# Reading the interface between a minibinder and a Hoeflea protein

The starting design is a 90-residue minibinder that lays two helices and their connecting loop against a putative nucleic-acid-binding protein from Hoeflea. All structures and outcomes here are model predictions, so experiments could show different effects on binding.

Target sequence: MKRLAVDTNNLVRLLVRDDSTQWDTARALFEANHVVLVLSVLLETEWVLRSRFDYGRETISSLFDALARTEMVELHEPERTERVLAAYRAGMDFADAVHVSGVRAGESFATFDKDLARRAGSHFKTVSVELAS

Starting binder: HRRRRRRRRRRRRRRRLLLLVLRILAAAAANGIHLSFEDLLVIFEVLNLANGNNADHPDDSTYKKLEKKLARILYDEAEKARRVARRARR

This is the structural model for those sequences.
């Protein structure tokens, strides 16, 4: 079975089902392939769902949790992505979680955002987070 | 008011479906088991309905069908979890 990474538009069509033809196409791709979800695609998908379709955090989190737990669907960087999803579920901004999740042990993350620093310290305990200024 | 009662009923029905989805996802996470793609599509349909993205108000039979499908999915996830637990004890 072919391993296929999908782009944001494919994922959005499957999730939202606002176009029946494009939904059928996206569904067929998922049915015929071992689908790989790249974290940057999930980042863009969250923004599209929130800003263009007015999805709430609980709904977006549940959609991504369901995807992550589906046969023939694989997370690229599964441990990193699961940490991002957990932080998002708990209230952290998705983009912030993605950025902090990319910081390696022994590196520090600098931010001007006090709320980000607090949340990152809670959800990414191996990351040294520094409040800039 | 009759309009207010109809809104409350729709909200309660949508909330009940959403709670079933959350139970399914929690069970899958707790037991390290995976959803079928067919079950994923049912979950997406319910989540979209709960979010209010479907402009159509589903009729009573649609809610009943979705509830029945979710109940079957939840039962199947519990059965998978029992099988995993039995294997781990061997």
């Amino acid at each position: 079975m072919k391993r296929l990474a999908v782009d944001t538009n494919n994922l959005v069509r499957l999730l939202v089902r606002d176009d029946s033809t494009q939904w059928d196409t996206a569904r067929a791709l998922f049915e015929a392939n071992h689908v790989v979800l790249v974290l940057s695609v999930l980042l863009e998908t969250e923004w599209v769902l929130r800003s263009r379709f007015d999805y709430g955090r609980e709904t977006i989190s549940s959609l991504f949790d369901a995807l992550a737990r589906t046969e023939m669907v694989e997370l690229h960087e599964p441990e990193r992505t699961e940490r991002v999803l957990a932080a998002y579920r708990a209230g952290m901004d998705f983009a912030d979680a993605v950025h902090v999740s990319g910081v390696r042990a022994g590196e520090s993350f600098a931010t001007f955002d006090k709320d980000l620093a607090r949340r990152a310290g809670s959800h990414f305990k191996t990351v040294s987070v520094e409040l800039a200024s | 008011h009759r309009r207010r009662r109809r809104r409350r009923r729709r909200r309660r029905r949508r909330r009940r479906l959403l709670l079933l989805v959350l139970r399914i996802l929690a069970a899958a996470a707790a037991n390290g088991i995976h959803l079928s793609f067919e079950d994923l599509l049912v979950i997406f349909e319910v989540l979209n309905l709960a979010n209010g993205n479907n402009a159509d108000h589903p009729d009573d039979s649609t809610y009943k069908k979705l509830e029945k499908k979710l109940a079957r999915i939840l039962y199947d996830e519990a059965e998978k979890a029992r099988r995993v637990a039995r294997r781990a004890r061997r």

On the binder's first helix, Leu25 rests against target Ser62, Asp65 and Ala66. In the loop, Leu35 forms backbone hydrogen bonds with target Arg69 and Glu71. The second helix presents Phe37, Leu40, Leu41, Phe44 and Leu47 to a largely nonpolar surface, while Asn48, Asn51 and nearby Asn53 hydrogen-bond around target Tyr55.

Each candidate carries mutations to the running best, initially the starting design, and is compared with it.

## The helical face

Q: How does Leu41Pro + Leu47Asn + Asn48Asp fare?

A: It ranks far lower, and no reliable binding pose emerges. The leucines originally cover target Trp23, Arg27, Ser62 and Leu63, while Asn48 hydrogen-bonds to target Tyr55 and the Leu15 backbone. Proline may disrupt the helix, and aspartate cannot donate those bonds as an amide can, but the effects are inseparable.

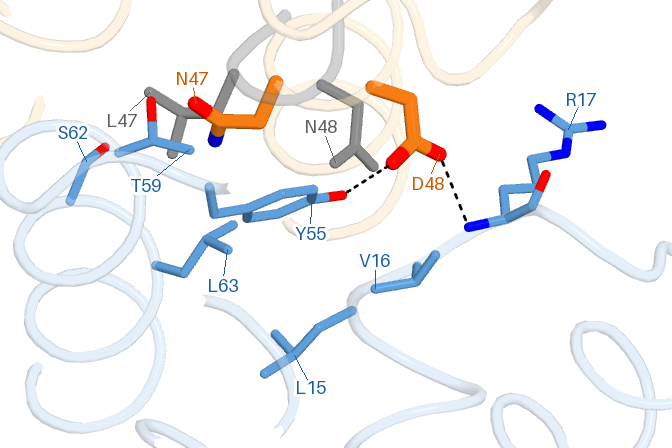
Leu47Asn + Asn48Asp near target Leu15, Tyr55 and Leu63, with old side chains gray, new ones orange and target residues blue. Only one of the repeated predictions is pictured each time, with dashes for its possible hydrogen bonds; only those that persist from model to model count as bonds in the text.

Q: What does Leu35Tyr + Phe44Tyr do?

A: The candidate ranks lower. Tyr35 preserves the loop's contacts. Tyr44 hydrogen-bonds to the target Leu63 backbone but loses target Leu67, and the first helix slips from target Asp65 and Arg69. A hydroxyl may sit poorly among these leucines.

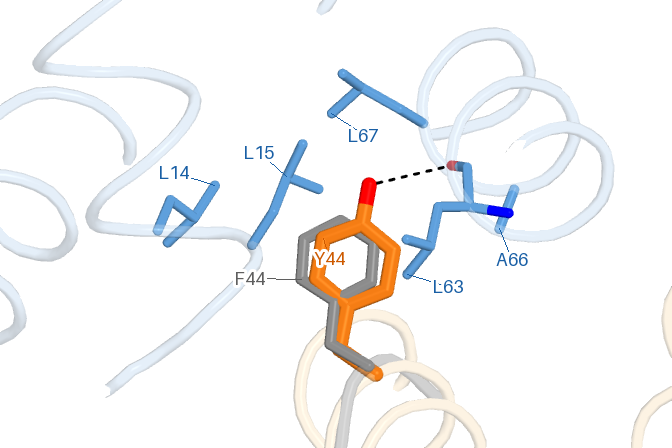
Phe44Tyr beside target Leu14, Leu15, Leu63 and Leu67.

Q: Where does Leu25Tyr + Phe44Leu + Leu47Met land?

A: It ranks lower. Tyr25 adds a hydrogen bond to the target Ser62 backbone and Met47 reaches target Thr59, but Leu44 gives up target Leu63 and Leu67. Other binder leucines lose target Trp23, Ala66 and Leu67, suggesting a looser fit overall.

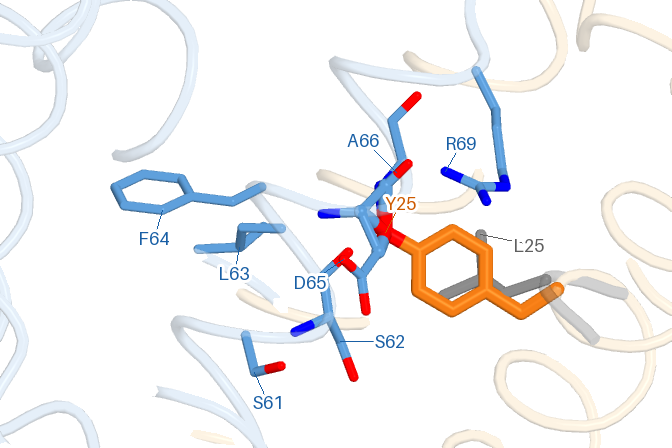
Leu25Tyr near target Ser62, Asp65 and Ala66.

Q: What follows from Leu25Asn + Phe37Tyr?

A: The design ranks much lower and has no dependable pose. Leu25 loses its nonpolar character, and a hydroxyl joins the ring that lay against target Leu14, Arg27, Phe30 and Glu31. Either could make burial more costly.

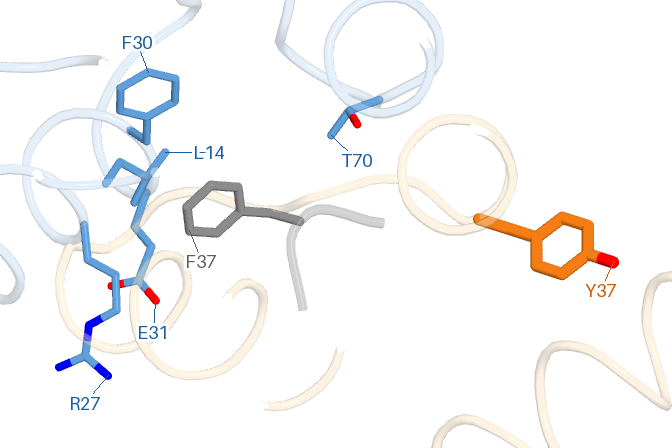
Phe37Tyr, laid onto the earlier design's pose, near target Leu14, Arg27, Phe30 and Glu31.

## Around the target's Tyr55 and Arg17

Q: How does Ala29Tyr + Asn51Phe compare?

A: It ranks far lower. Tyr29 touches target Arg69 as alanine does. Phe51 still meets target Thr59, but loses Tyr55 and the hydrogen bonds to Thr59 and the Gly56 backbone. This edge may suit a small polar residue better than a ring.

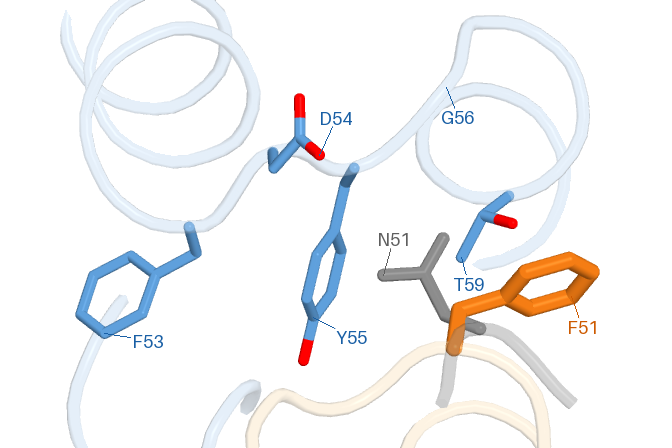
Asn51Phe beside target Tyr55, Gly56 and Thr59.

Q: What is the effect of His34Thr + Asn48Arg?

A: This pair ranks higher and becomes the running best. Thr34 trades histidine's packing for a backbone hydrogen bond with target Arg69. Arg48 drops the bond to target Tyr55, keeps the one to the Leu15 backbone, and lies along Leu15, Val16 and Arg17. Its reach and hydrogen-bond donors may outweigh the like charge of target Arg17. Binder Leu47 also gains target Thr59.

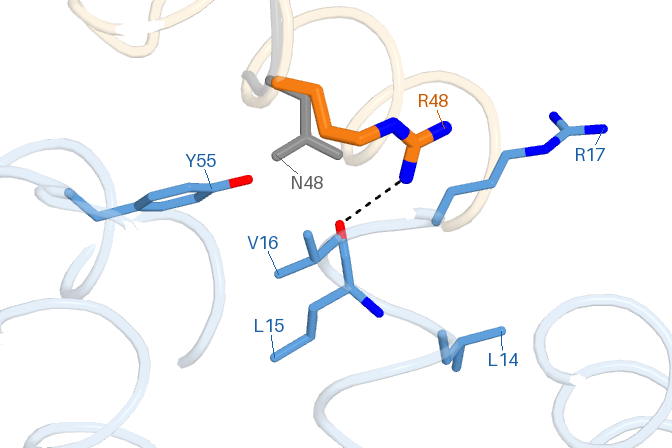
Asn48Arg near target Leu15, Val16, Arg17 and Tyr55.

Q: What happens with Leu22Gln + Phe44Leu + Asn51Ser?

A: The candidate ranks higher, so all three mutations are carried forward. Gln22 turns a glancing contact into a hydrogen bond with target Glu58, and Ser51 stays against target Tyr55. Leu44 keeps target Leu14 and Leu15 but again loses Leu63 and Leu67. Since Phe44Leu also appears in a lower-ranking candidate, its partners may supply the gain.

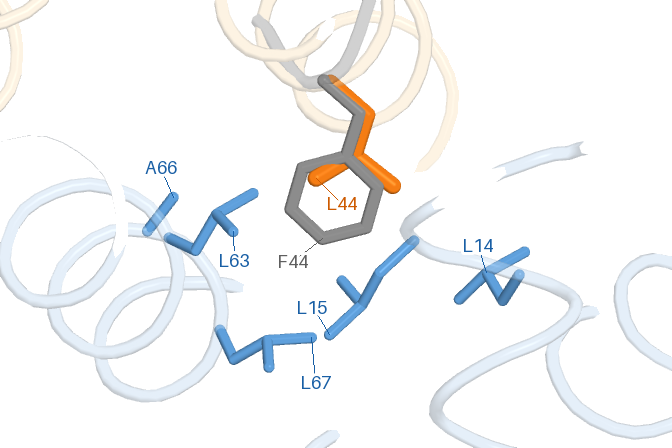
Phe44Leu among target Leu14, Leu15, Leu63 and Leu67.

## The nonpolar center and its flanking loop

Q: Where does Phe37Thr + Leu40Tyr + Leu44Gly rank?

A: It ranks far lower. Thr37 loses the ring's packing against target Arg27 and Phe30, and Gly44 leaves target Leu14 and Leu15. Tyr40 extends to target Leu15, apparently too little to replace two nonpolar side chains. Glycine also tends to destabilize helices.

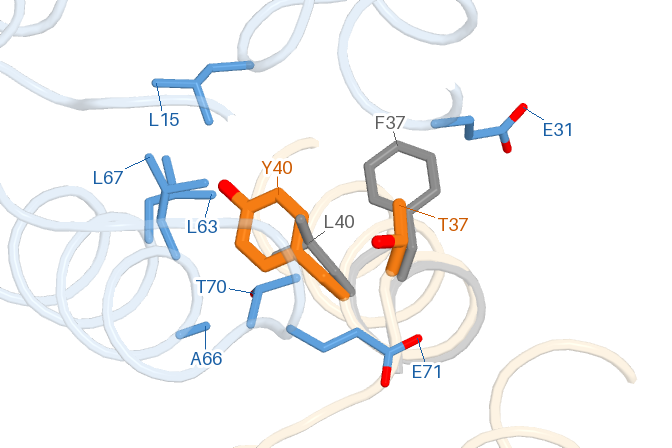
Leu40Tyr + Phe37Thr near target Leu15, Glu31, Leu67 and Thr70.

Q: How about Gln22Pro + Leu35Ala + Ala50Ile?

A: The result ranks much lower. Pro22 loses the bond to target Glu58 and may distort the first helix. Ala35 retains the backbone bonds but no longer packs against target Arg69, and Ile50 finds no stable partner.

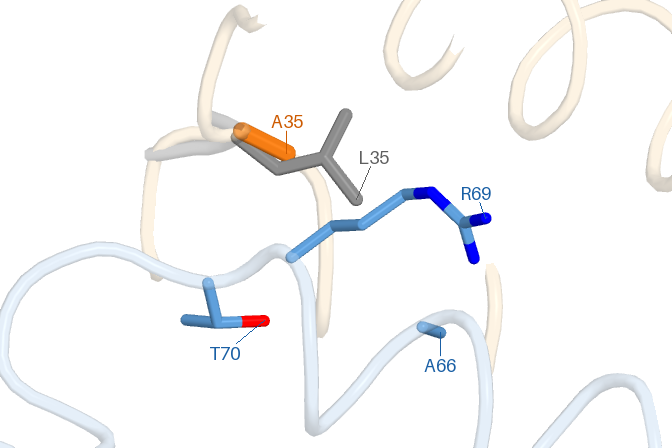
Leu35Ala beside target Ala66, Arg69 and Thr70.

Q: What does Ala28Ser + Ala29Lys + Glu38Asp change?

A: The ranking is essentially level, and the running best stays. Ser28, previously out of contact as alanine, hydrogen-bonds to target Arg69. However, Lys29 approaches target Arg89 and Asp38 approaches target Glu31, so like charges may cancel any benefit.

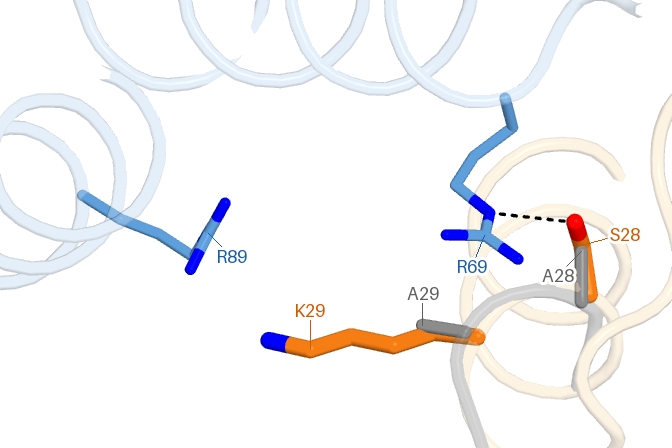
Ala28Ser + Ala29Lys near target Arg69 and Arg89.

Q: How is the design affected by Leu25Phe + Phe37Asp + Leu44Met?

A: It ranks far lower, with no trustworthy pose. Positions 25 and 44 stay nonpolar, but aspartate replaces the ring that covered target Phe30 and Glu31. A negative charge there is a plausible cause, though it is not tested alone.

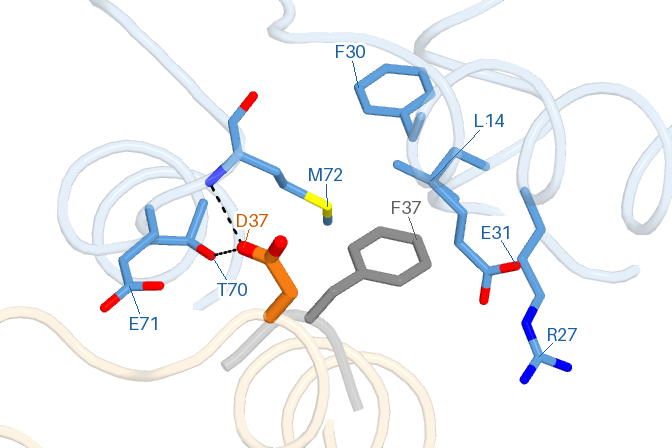
Phe37Asp near target Arg27, Phe30 and Glu31.

## Backbone contacts at both ends of the site

Q: What comes of Leu25Lys + Leu41Ile + Arg48Leu?

A: This combination ranks far lower. Lys25 forms a salt bridge with target Asp65 but abandons Ser62 and Ala66, while Ile41 shifts from target Arg27 to Trp23. Leu48 touches target Val16 and Tyr55 but cannot reproduce arginine's hydrogen bonds to the target Leu14 and Leu15 backbone, probably a costly loss.

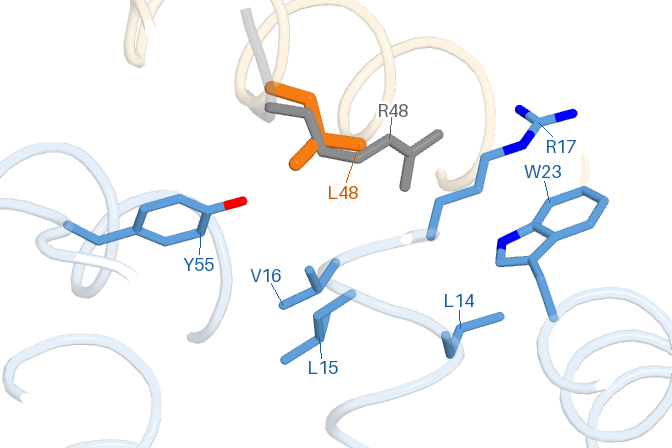
Arg48Leu near target Leu14, Leu15, Val16 and Tyr55.

Q: Where does Gln22Asn + Thr34Val + Ser51Leu fall?

A: It ranks lower. The shorter Asn22 loses the hydrogen bond to target Glu58, and Leu51 only grazes target Tyr55, where serine packs. Val34 meets target Glu71 just as threonine does, so the other two mutations seem likelier causes.

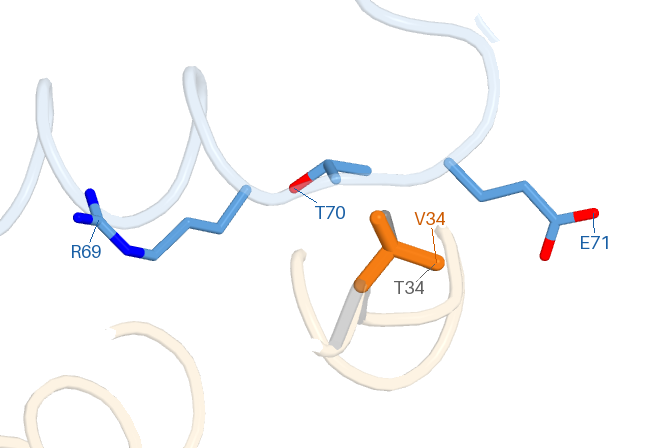
Thr34Val beside target Arg69, Thr70 and Glu71.

Q: What is the outcome of Ile33Leu + Leu44Phe + Arg48Ile?

A: It ranks much lower. Position 33 remains at the fringe of target Arg69, and Phe44 regains target Leu63 and Leu67. Ile48 packs against target Leu15 and Val16 but forfeits the backbone hydrogen bonds, again suggesting that this position needs a donor.

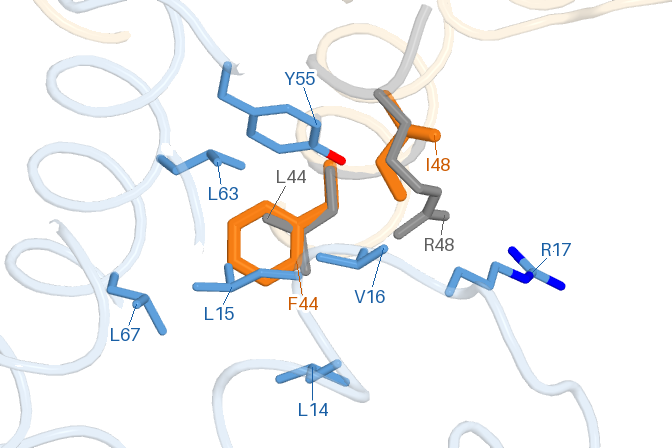
Arg48Ile + Leu44Phe near target Leu14, Leu15, Val16 and Leu63.

Q: How does Arg15Tyr + Leu35Ile + Leu44Tyr perform?

A: The candidate ranks far lower. Binder Tyr15 loses arginine's salt bridge with target Glu58, while Ile35 keeps the loop's contacts. Tyr44 again bonds to the target Leu63 backbone. Both the missing charge pair and the hydroxyl among leucines could contribute.

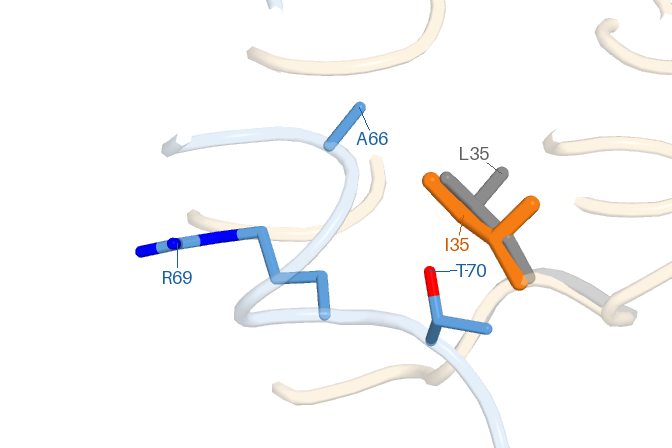
Leu35Ile beside target Ala66, Arg69 and Thr70.

## Around the target's Ala66 and Arg69

Q: What results from Leu35Gln + Leu40Asn + Leu44Phe?

A: It ranks about the same and is not carried forward. Gln35 keeps the backbone bonds without packing against target Arg69. Asn40 loses target Leu67 but hydrogen-bonds to Thr70 and the Ala66 backbone, while Phe44 reaches target Leu63 and Leu67. Polar residues seem tolerable here, perhaps because the ring covers what Leu40 leaves.

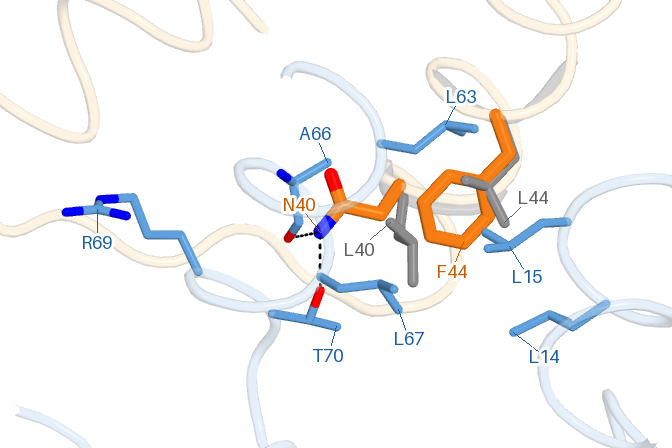
Leu44Phe + Leu40Asn near target Leu63, Ala66, Leu67 and Thr70.

Q: How does Leu18Tyr + Leu35Pro compare with the running best?

A: It ranks far lower. Tyr18 stays against target Glu58 and adds a hydrogen bond to Ser62. Pro35, lacking an amide hydrogen, loses the backbone bond with target Arg69 while keeping the one with Glu71. Binder Leu40 and Leu47 also shed contacts, so the altered loop may unseat the helix.

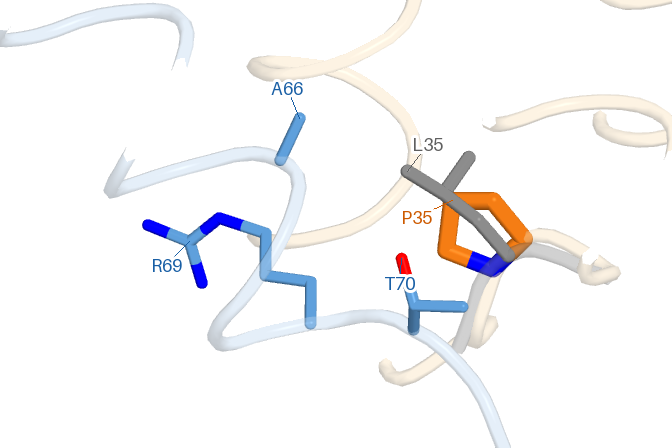
Leu35Pro beside target Ala66, Arg69 and Thr70.

Q: What does Ile33Phe + Ile43Lys + Leu44Met bring?

A: It ranks lower. Phe33 still only brushes target Arg69, Lys43 packs more closely on target Ala66, and Met44 matches leucine's contacts. Elsewhere, Leu35 stops packing against target Arg69 and Arg48 loses its bond to target Leu14. Both losses also occur in the previous level-ranking candidate, so the contacts do not clearly explain the drop.

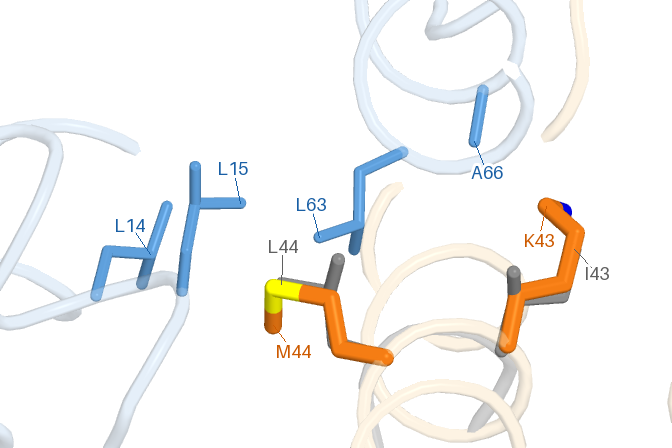
Leu44Met + Ile43Lys near target Leu14, Leu15, Leu63 and Ala66.

## The complete interface

The overall best carries Leu22Gln + His34Thr + Phe44Leu + Asn48Arg + Asn51Ser. It ranks higher than the starting design, and its interface is confidently predicted.

Final binder: HRRRRRRRRRRRRRRRLLLLVQRILAAAAANGITLSFEDLLVILEVLRLASGNNADHPDDSTYKKLEKKLARILYDEAEKARRVARRARR

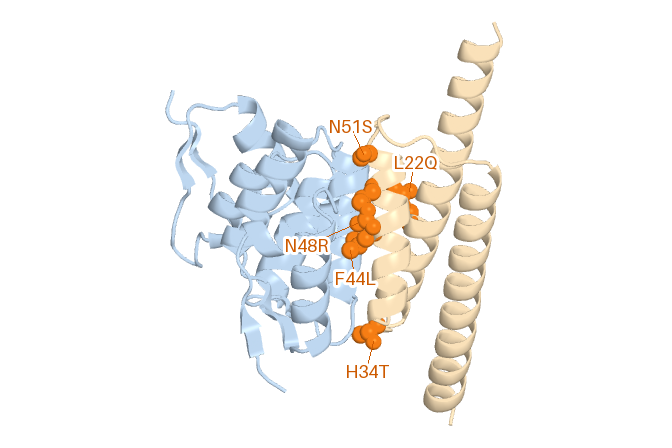
The final complex, with the target pale blue, the binder pale orange and side chains that differ from the start as orange spheres.

The predictions favor a nonpolar center with polar attachments at its edges, although mutations always come in groups and individual roles are inferred. The center uses binder Phe37 against target Phe30, leucine or phenylalanine at 44 against target Leu14 and Leu15, and leucines at 25, 40, 41 and 47. Position 40 can accept asparagine, at least alongside Gln35 and Phe44.

At the edges, the predictions favor a long hydrogen-bond donor, arginine, at 48 for the target's Leu14 and Leu15 backbone, and a small polar residue at 51 beside target Tyr55. Binder Arg15 and Gln22 engage target Glu58. The loop, with Thr34, should keep position 35's backbone paired with target Arg69 and Glu71.

The changes to avoid, judging by the predicted rankings, are prolines in the helices or at 35, replacing Phe37 or Leu25, tyrosine or glycine at 44, nonpolar or acidic residues at 48, and bulky nonpolar ones at 51.